The target is a SnoaL-like protein from Nocardia.

Target sequence: MFPGAACFEIALDTTVGWATAIDGFHPGRSGGVGHLVRGEELGTGFADWLDLCATDPDFRDTLTIIVSDSAPDVLGRIRVLGAHATAHDHRVTVTYDEVILERAHPSADR

Starting minibinder sequence: PPNIPPHTEEGKKYLRAKVLRSKMRDIRAEMRKVFREYRAKGELGSEEYKSAMAMLQAFLRKNRRMLAAV

All structures and binding changes described here are computational predictions, not experimental observations.

## Design 1: L15→R

With L15→R installed, the binder is predicted to be far inferior. Binder L15 rests against target T55, and with a long, charged arginine in its place no reliable pose emerges. The starting design remains the running best.

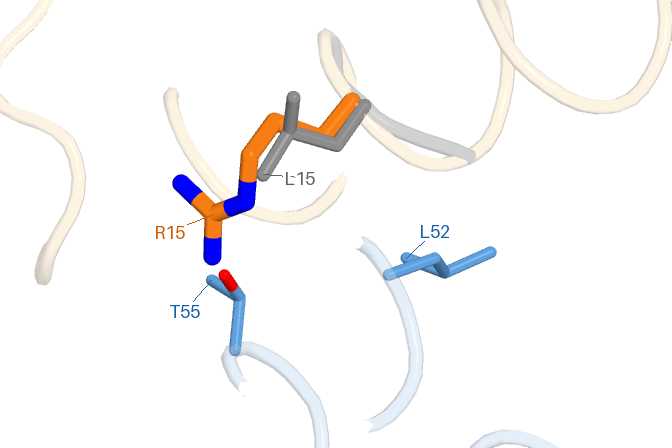
L15→R overlaid on the earlier pose near target L52 and T55, with the old side chain gray, the new one orange and target residues blue. In every panel, a dashed line is a polar contact in that particular model; a bond that most other predictions lack is treated as absent in the text.

## Design 2: K23→L + D26→N

For K23→L + D26→N, the predicted verdict is impaired binding. In the first helix, binder K23 contacts target L12 and forms salt bridges with D13 and D61, while binder D26 only grazes target T14. Leucine cannot form those bridges, but the pose is uncertain and the mutations are not separated here. Neither is kept.

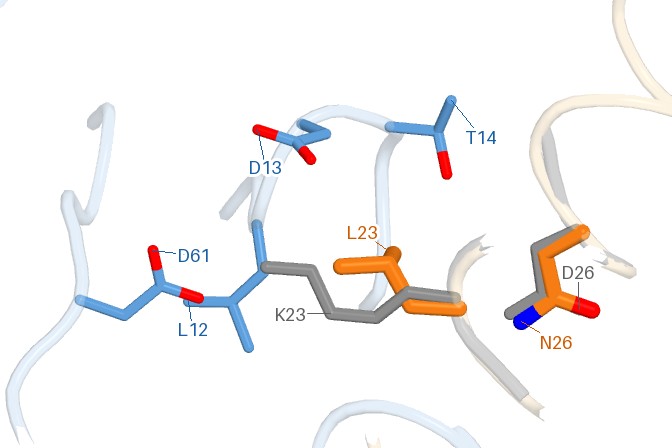
K23→L + D26→N overlaid on the earlier pose near target L12, D13, T14 and D61.

## Design 3: L15→R + V19→Y

The model flags L15→R + V19→Y as a large affinity gain. Binder V19 touches only target D48 and L52. Tyrosine also reaches L12, W49, F59 and D61, and hydrogen-bonds to D61. Binder R15 now forms a salt bridge with target D51, and binder M66 meets target F59.

Y19 is the only difference from design 1, so its ring probably anchors the binder in this largely hydrophobic patch. Both mutations enter the running best.

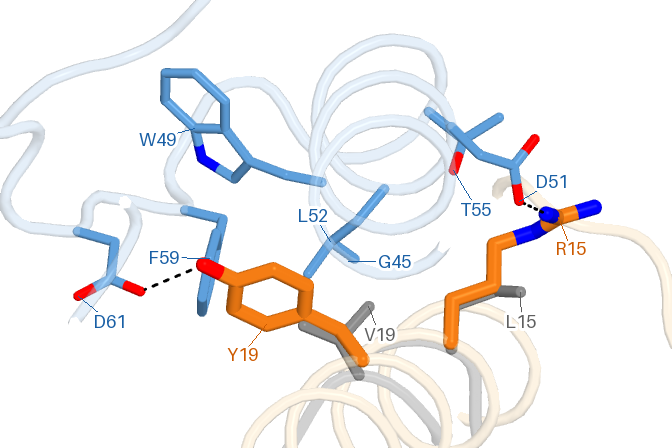
L15→R + V19→Y near target W49, D51, L52, T55, F59 and D61.

## Design 4: F59→Y

Introduce F59→Y in the binder's second helix and predicted binding hardly shifts. Either ring lies against target D13, and the added hydroxyl makes no new contact. The binder keeps F59.

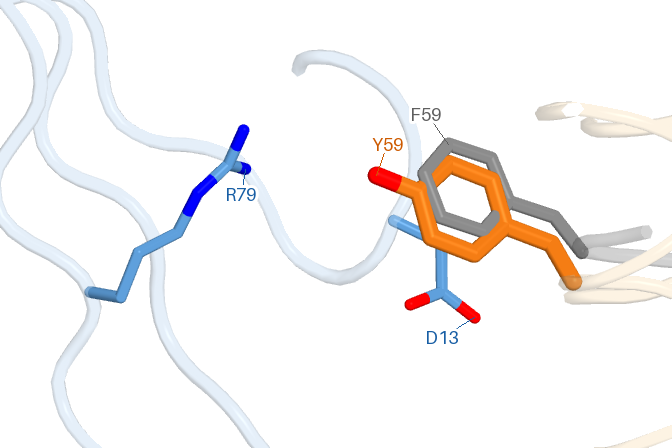
Binder F59→Y near target D13 and R79.

## Design 5: D26→N

Relative to the running best, D26→N strengthens the predicted association. The aspartate brushes target T14 and G45, and the asparagine only T14, while binder R15 gains a hydrogen bond to target T55. Removing a negative charge near an acidic surface may help even without close contact. N26 is carried forward.

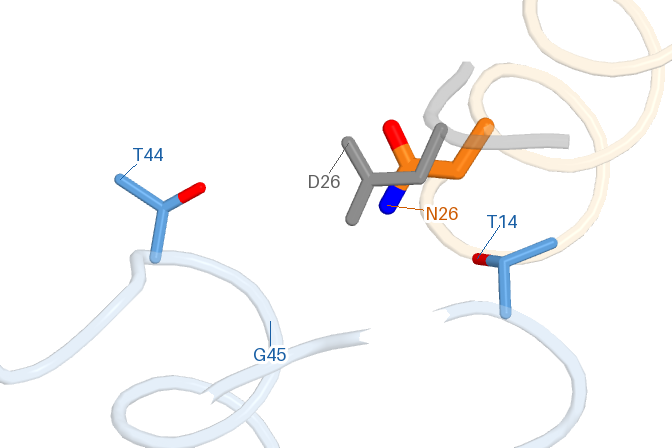
D26→N near target T14, T44 and G45.

## Design 6: H7→M + R16→W

Benchmarked against the running best, H7→M + R16→W ranks far lower for predicted binding. Methionine preserves the binder loop's contact with target T55. Tryptophan, like binder R16, lies against target L52 and F59, but forfeits the salt bridge to D56. Contacts from binder P6 and M66 also vanish. The lost bridge is a plausible cause, though the mutations are tested together. Both are dropped.

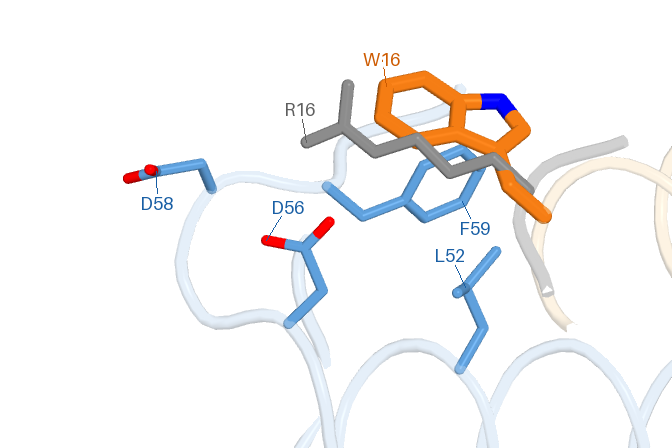
R16→W near target L52, D56, D58 and F59.

## Design 7: H7→E + R15→L

With H7→E + R15→L installed, the binder is expected to be inferior. Glutamate scarcely reaches target T55, which binder H7 rests on, and adds negative charge near an acidic region. Leucine contacts T55 but lacks the hydrogen bonds of binder R15 to that residue and to the target D51 backbone. Either mutation could be responsible, and neither is kept.

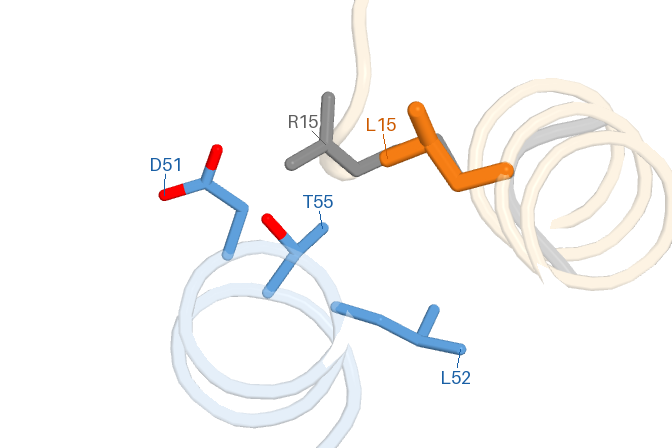
R15→L near target D51, L52 and T55.

## Design 8: K23→L

The computed verdict on K23→L alone is severely impaired binding. No dependable pose is found, and leucine cannot replace the salt bridges from binder K23 to target D13 and D61. This acidic pair appears to need a positive partner, so K23 stays.

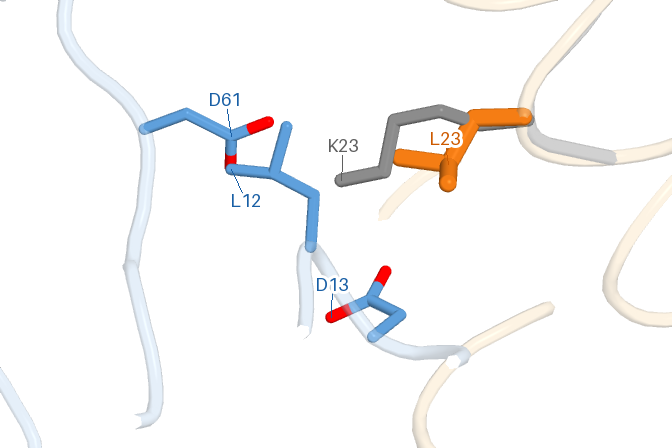
K23→L overlaid on the earlier pose near target L12, D13 and D61.

## Design 9: K12→F

K12→F is flagged as a predicted affinity loss. Both side chains sit against target D56, so the contacts do not explain the decline. A lysine may simply suit a carboxylate neighbor better than a nonpolar ring does. The binder retains K12.

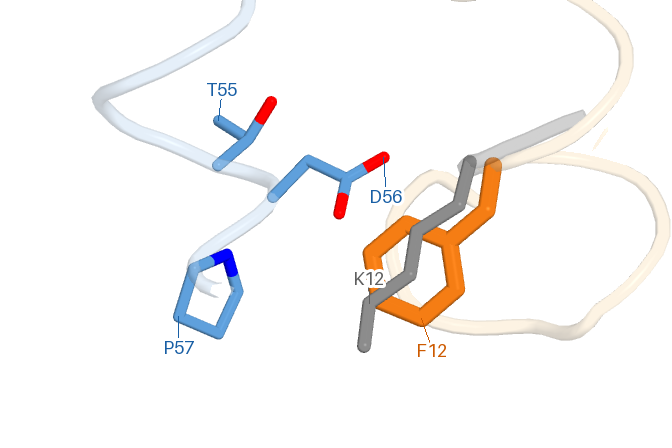
K12→F near target T55, D56 and P57.

## Design 10: K23→A + F59→D

Introduce K23→A + F59→D and predicted binding falls steeply, with no trustworthy pose. Alanine removes the charge serving target D13 and D61, while aspartate replaces the binder ring beside D13 with a like charge. Both could hurt, and both are discarded.

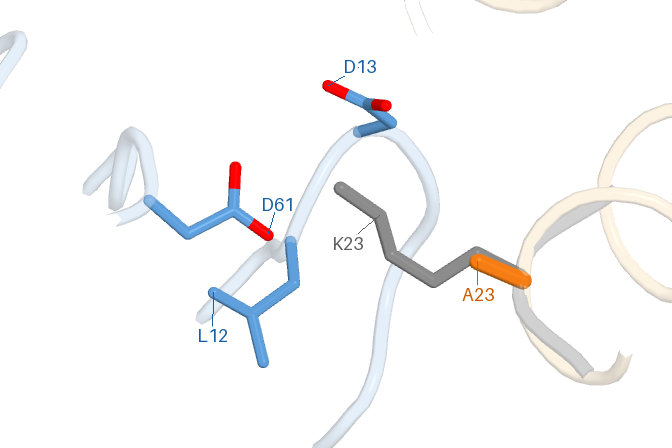
K23→A overlaid on the earlier pose near target L12, D13 and D61.

## Design 11: K23→R + F59→K

Relative to the running best, K23→R + F59→K greatly weakens the modelled association. Arginine preserves both salt bridges of binder K23. Binder K59 still touches target D13 and adds a hydrogen bond to its backbone, while binder M66 loses contact with target F59. These changes hardly explain so large a decline. The missing ring may matter, but its effect is not isolated. The running best stands.

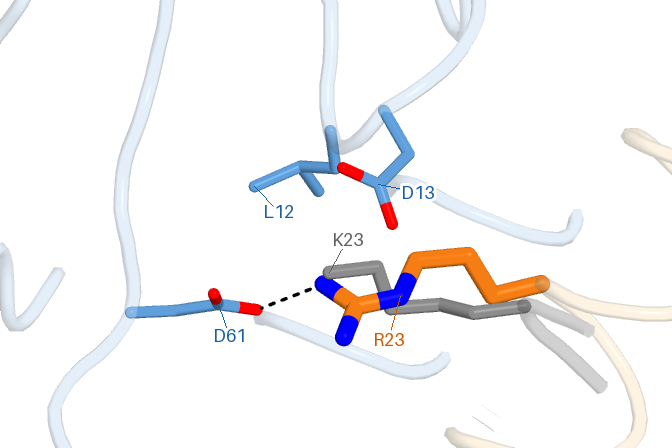
K23→R near target L12, D13 and D61.

## Design 12: Y19→M

Against the running best, Y19→M ranks far lower for predicted binding and yields no reliable pose. Binder Y19 spans target D48, W49, L52 and F59 and hydrogen-bonds to D61. Methionine has neither the flat ring nor the hydroxyl, which suggests that hydrophobicity alone is insufficient. Y19 stays.

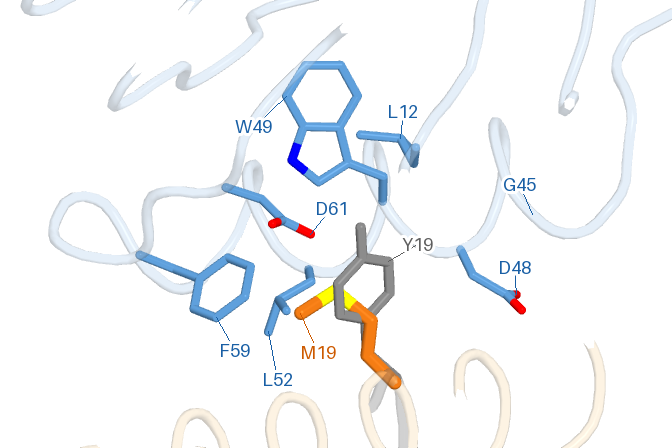
Y19→M overlaid on the earlier pose near target L12, D48, W49, L52, F59 and D61.

## Design 13: P6→H + R15→N

With P6→H + R15→N installed, the binder is predicted to be about equivalent. Histidine takes over the loop proline's contact with target T55. Asparagine only skims target L52 and T55, giving up the hydrogen bonds of binder R15. Those bonds therefore seem dispensable, unless H6 compensates. Neither mutation is adopted.

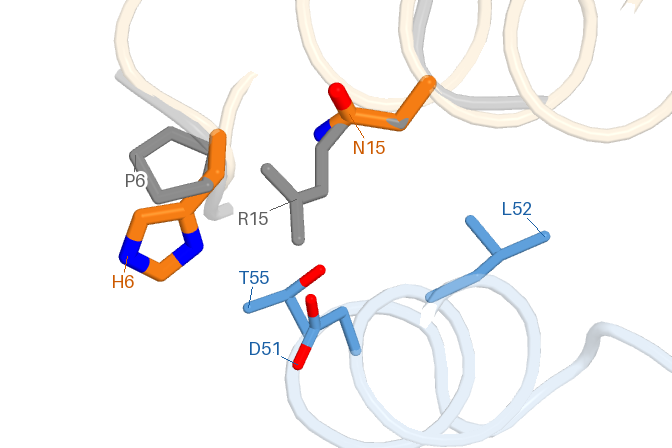
P6→H + R15→N near target D51, L52 and T55.

## Design 14: K23→L + M66→R

For K23→L + M66→R, the predicted verdict is improved binding. Binder L23 retains the contact with target L12 but loses both salt bridges. From the second helix, binder R66 forms a bridge to target D61, replacing the methionine's contact with target F59. Binder K18 gains a salt bridge to target D48, and binder R15 trades its hydrogen bond to target T55 for simple packing.

R66 is the only difference from design 8. It probably rescues L23 by supplying D61 with a positive partner from another direction, although R66 is never tested without L23. The pair enters the running best.

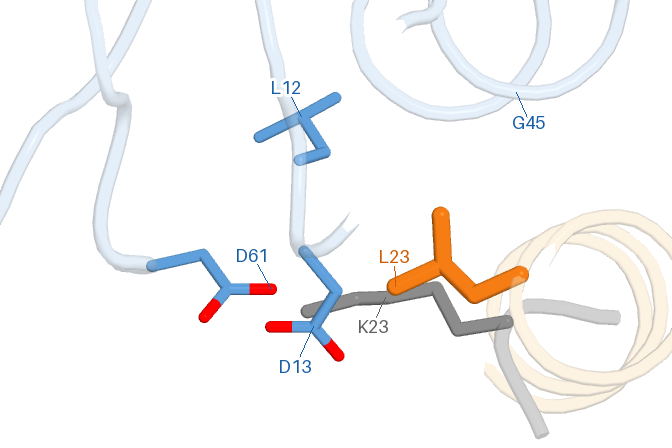
K23→L near target L12, D13, G45 and D61.

## Design 15: K62→Q

K62→Q is flagged as roughly neutral for predicted affinity. Binder K62 forms a salt bridge with target D13, whereas glutamine makes no lasting contact. The bridge apparently adds little, perhaps because water competes for it. K62 is left in place.

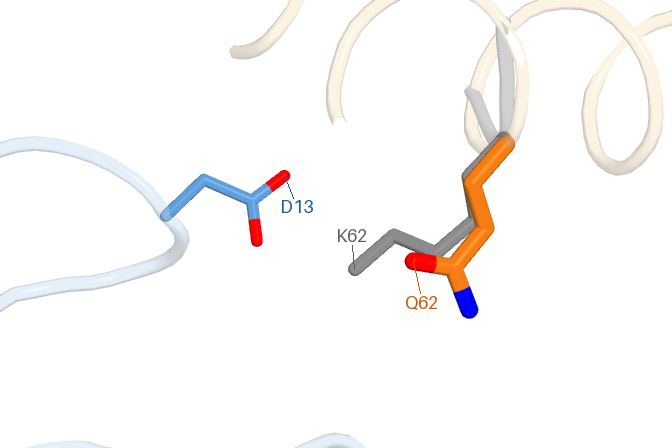
K62→Q near target D13.

## Design 16: R16→Y

Introduce R16→Y and the result is a large predicted decline, with an uncertain pose. Binder R16 combines packing against target L52 and F59 with a salt bridge to D56. As with tryptophan in design 6, an aromatic ring cannot supply the charge, which likely matters here. R16 is retained.

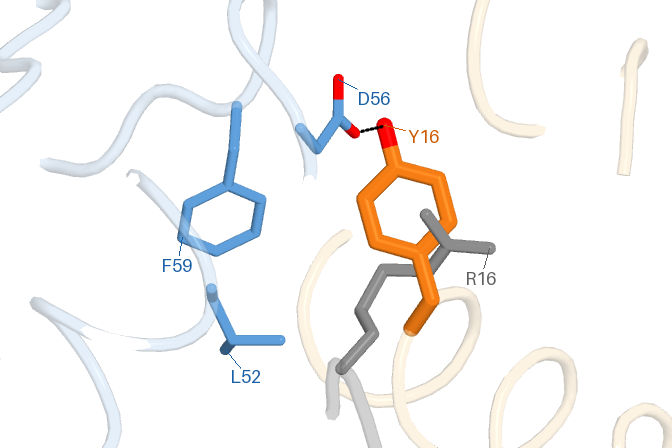
R16→Y near target L52, D56 and F59.

## Design 17: L23→W

Relative to the running best, L23→W sharply weakens the predicted association. Binder L23 fits against target L12, and the much larger tryptophan may crowd that site, though there is no dependable pose to confirm it. L23 stays.

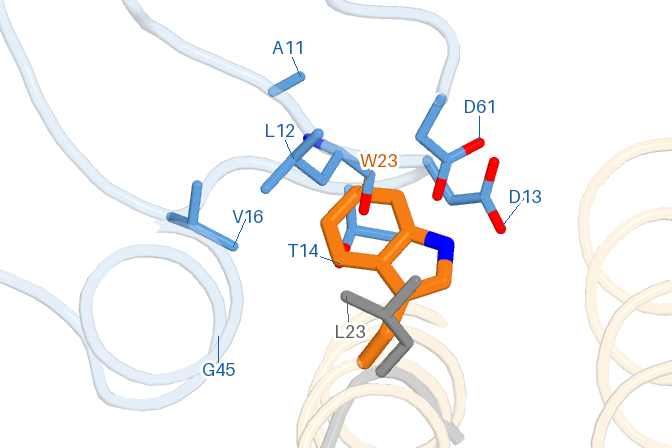
L23→W overlaid on the earlier pose near target L12, D13, T14, G45 and D61.

## What the target favors

Design 14 is the best overall, carrying L15→R + V19→Y + K23→L + D26→N + M66→R. Its modelled interface is confident, and it is predicted to bind far better than the starting design.

Final sequence: PPNIPPHTEEGKKYRRAKYLRSLMRNIRAEMRKVFREYRAKGELGSEEYKSAMAMLQAFLRKNRRRLAAV

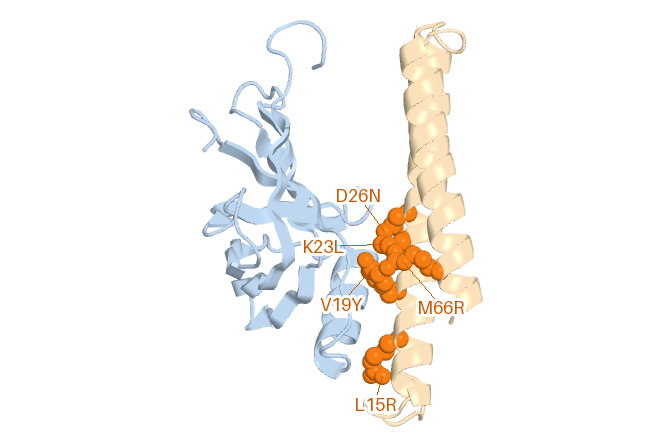
The final complex, with the target pale blue, the binder pale orange and side chains that differ from the start as orange spheres.

The predictions favor an aromatic anchor surrounded by well-placed positive charges. Binder Y19 is that anchor, covering target L12, W49, L52 and F59 while hydrogen-bonding to D61. Binder R16 shares the hydrophobic patch and pairs with target D56. Target D61 appears to need a positive partner, either binder K23 or, alongside L23, binder R66. Binder K18 adds a bridge to target D48.

Toward the edges, the predictions prefer lysine to phenylalanine at binder position 12 and asparagine to aspartate at 26. They accept either phenylalanine or tyrosine at binder position 59, and glutamine at 62. Arginine at 15 is accommodated once Y19 is present.

The predictions disfavor valine or methionine in place of binder Y19, aromatic residues at 16, tryptophan at 23, and removing the charge at 23 without another partner for target D61. Charged residues at binder position 59 and glutamate at 7 are also suspect, though they are tested only alongside other mutations.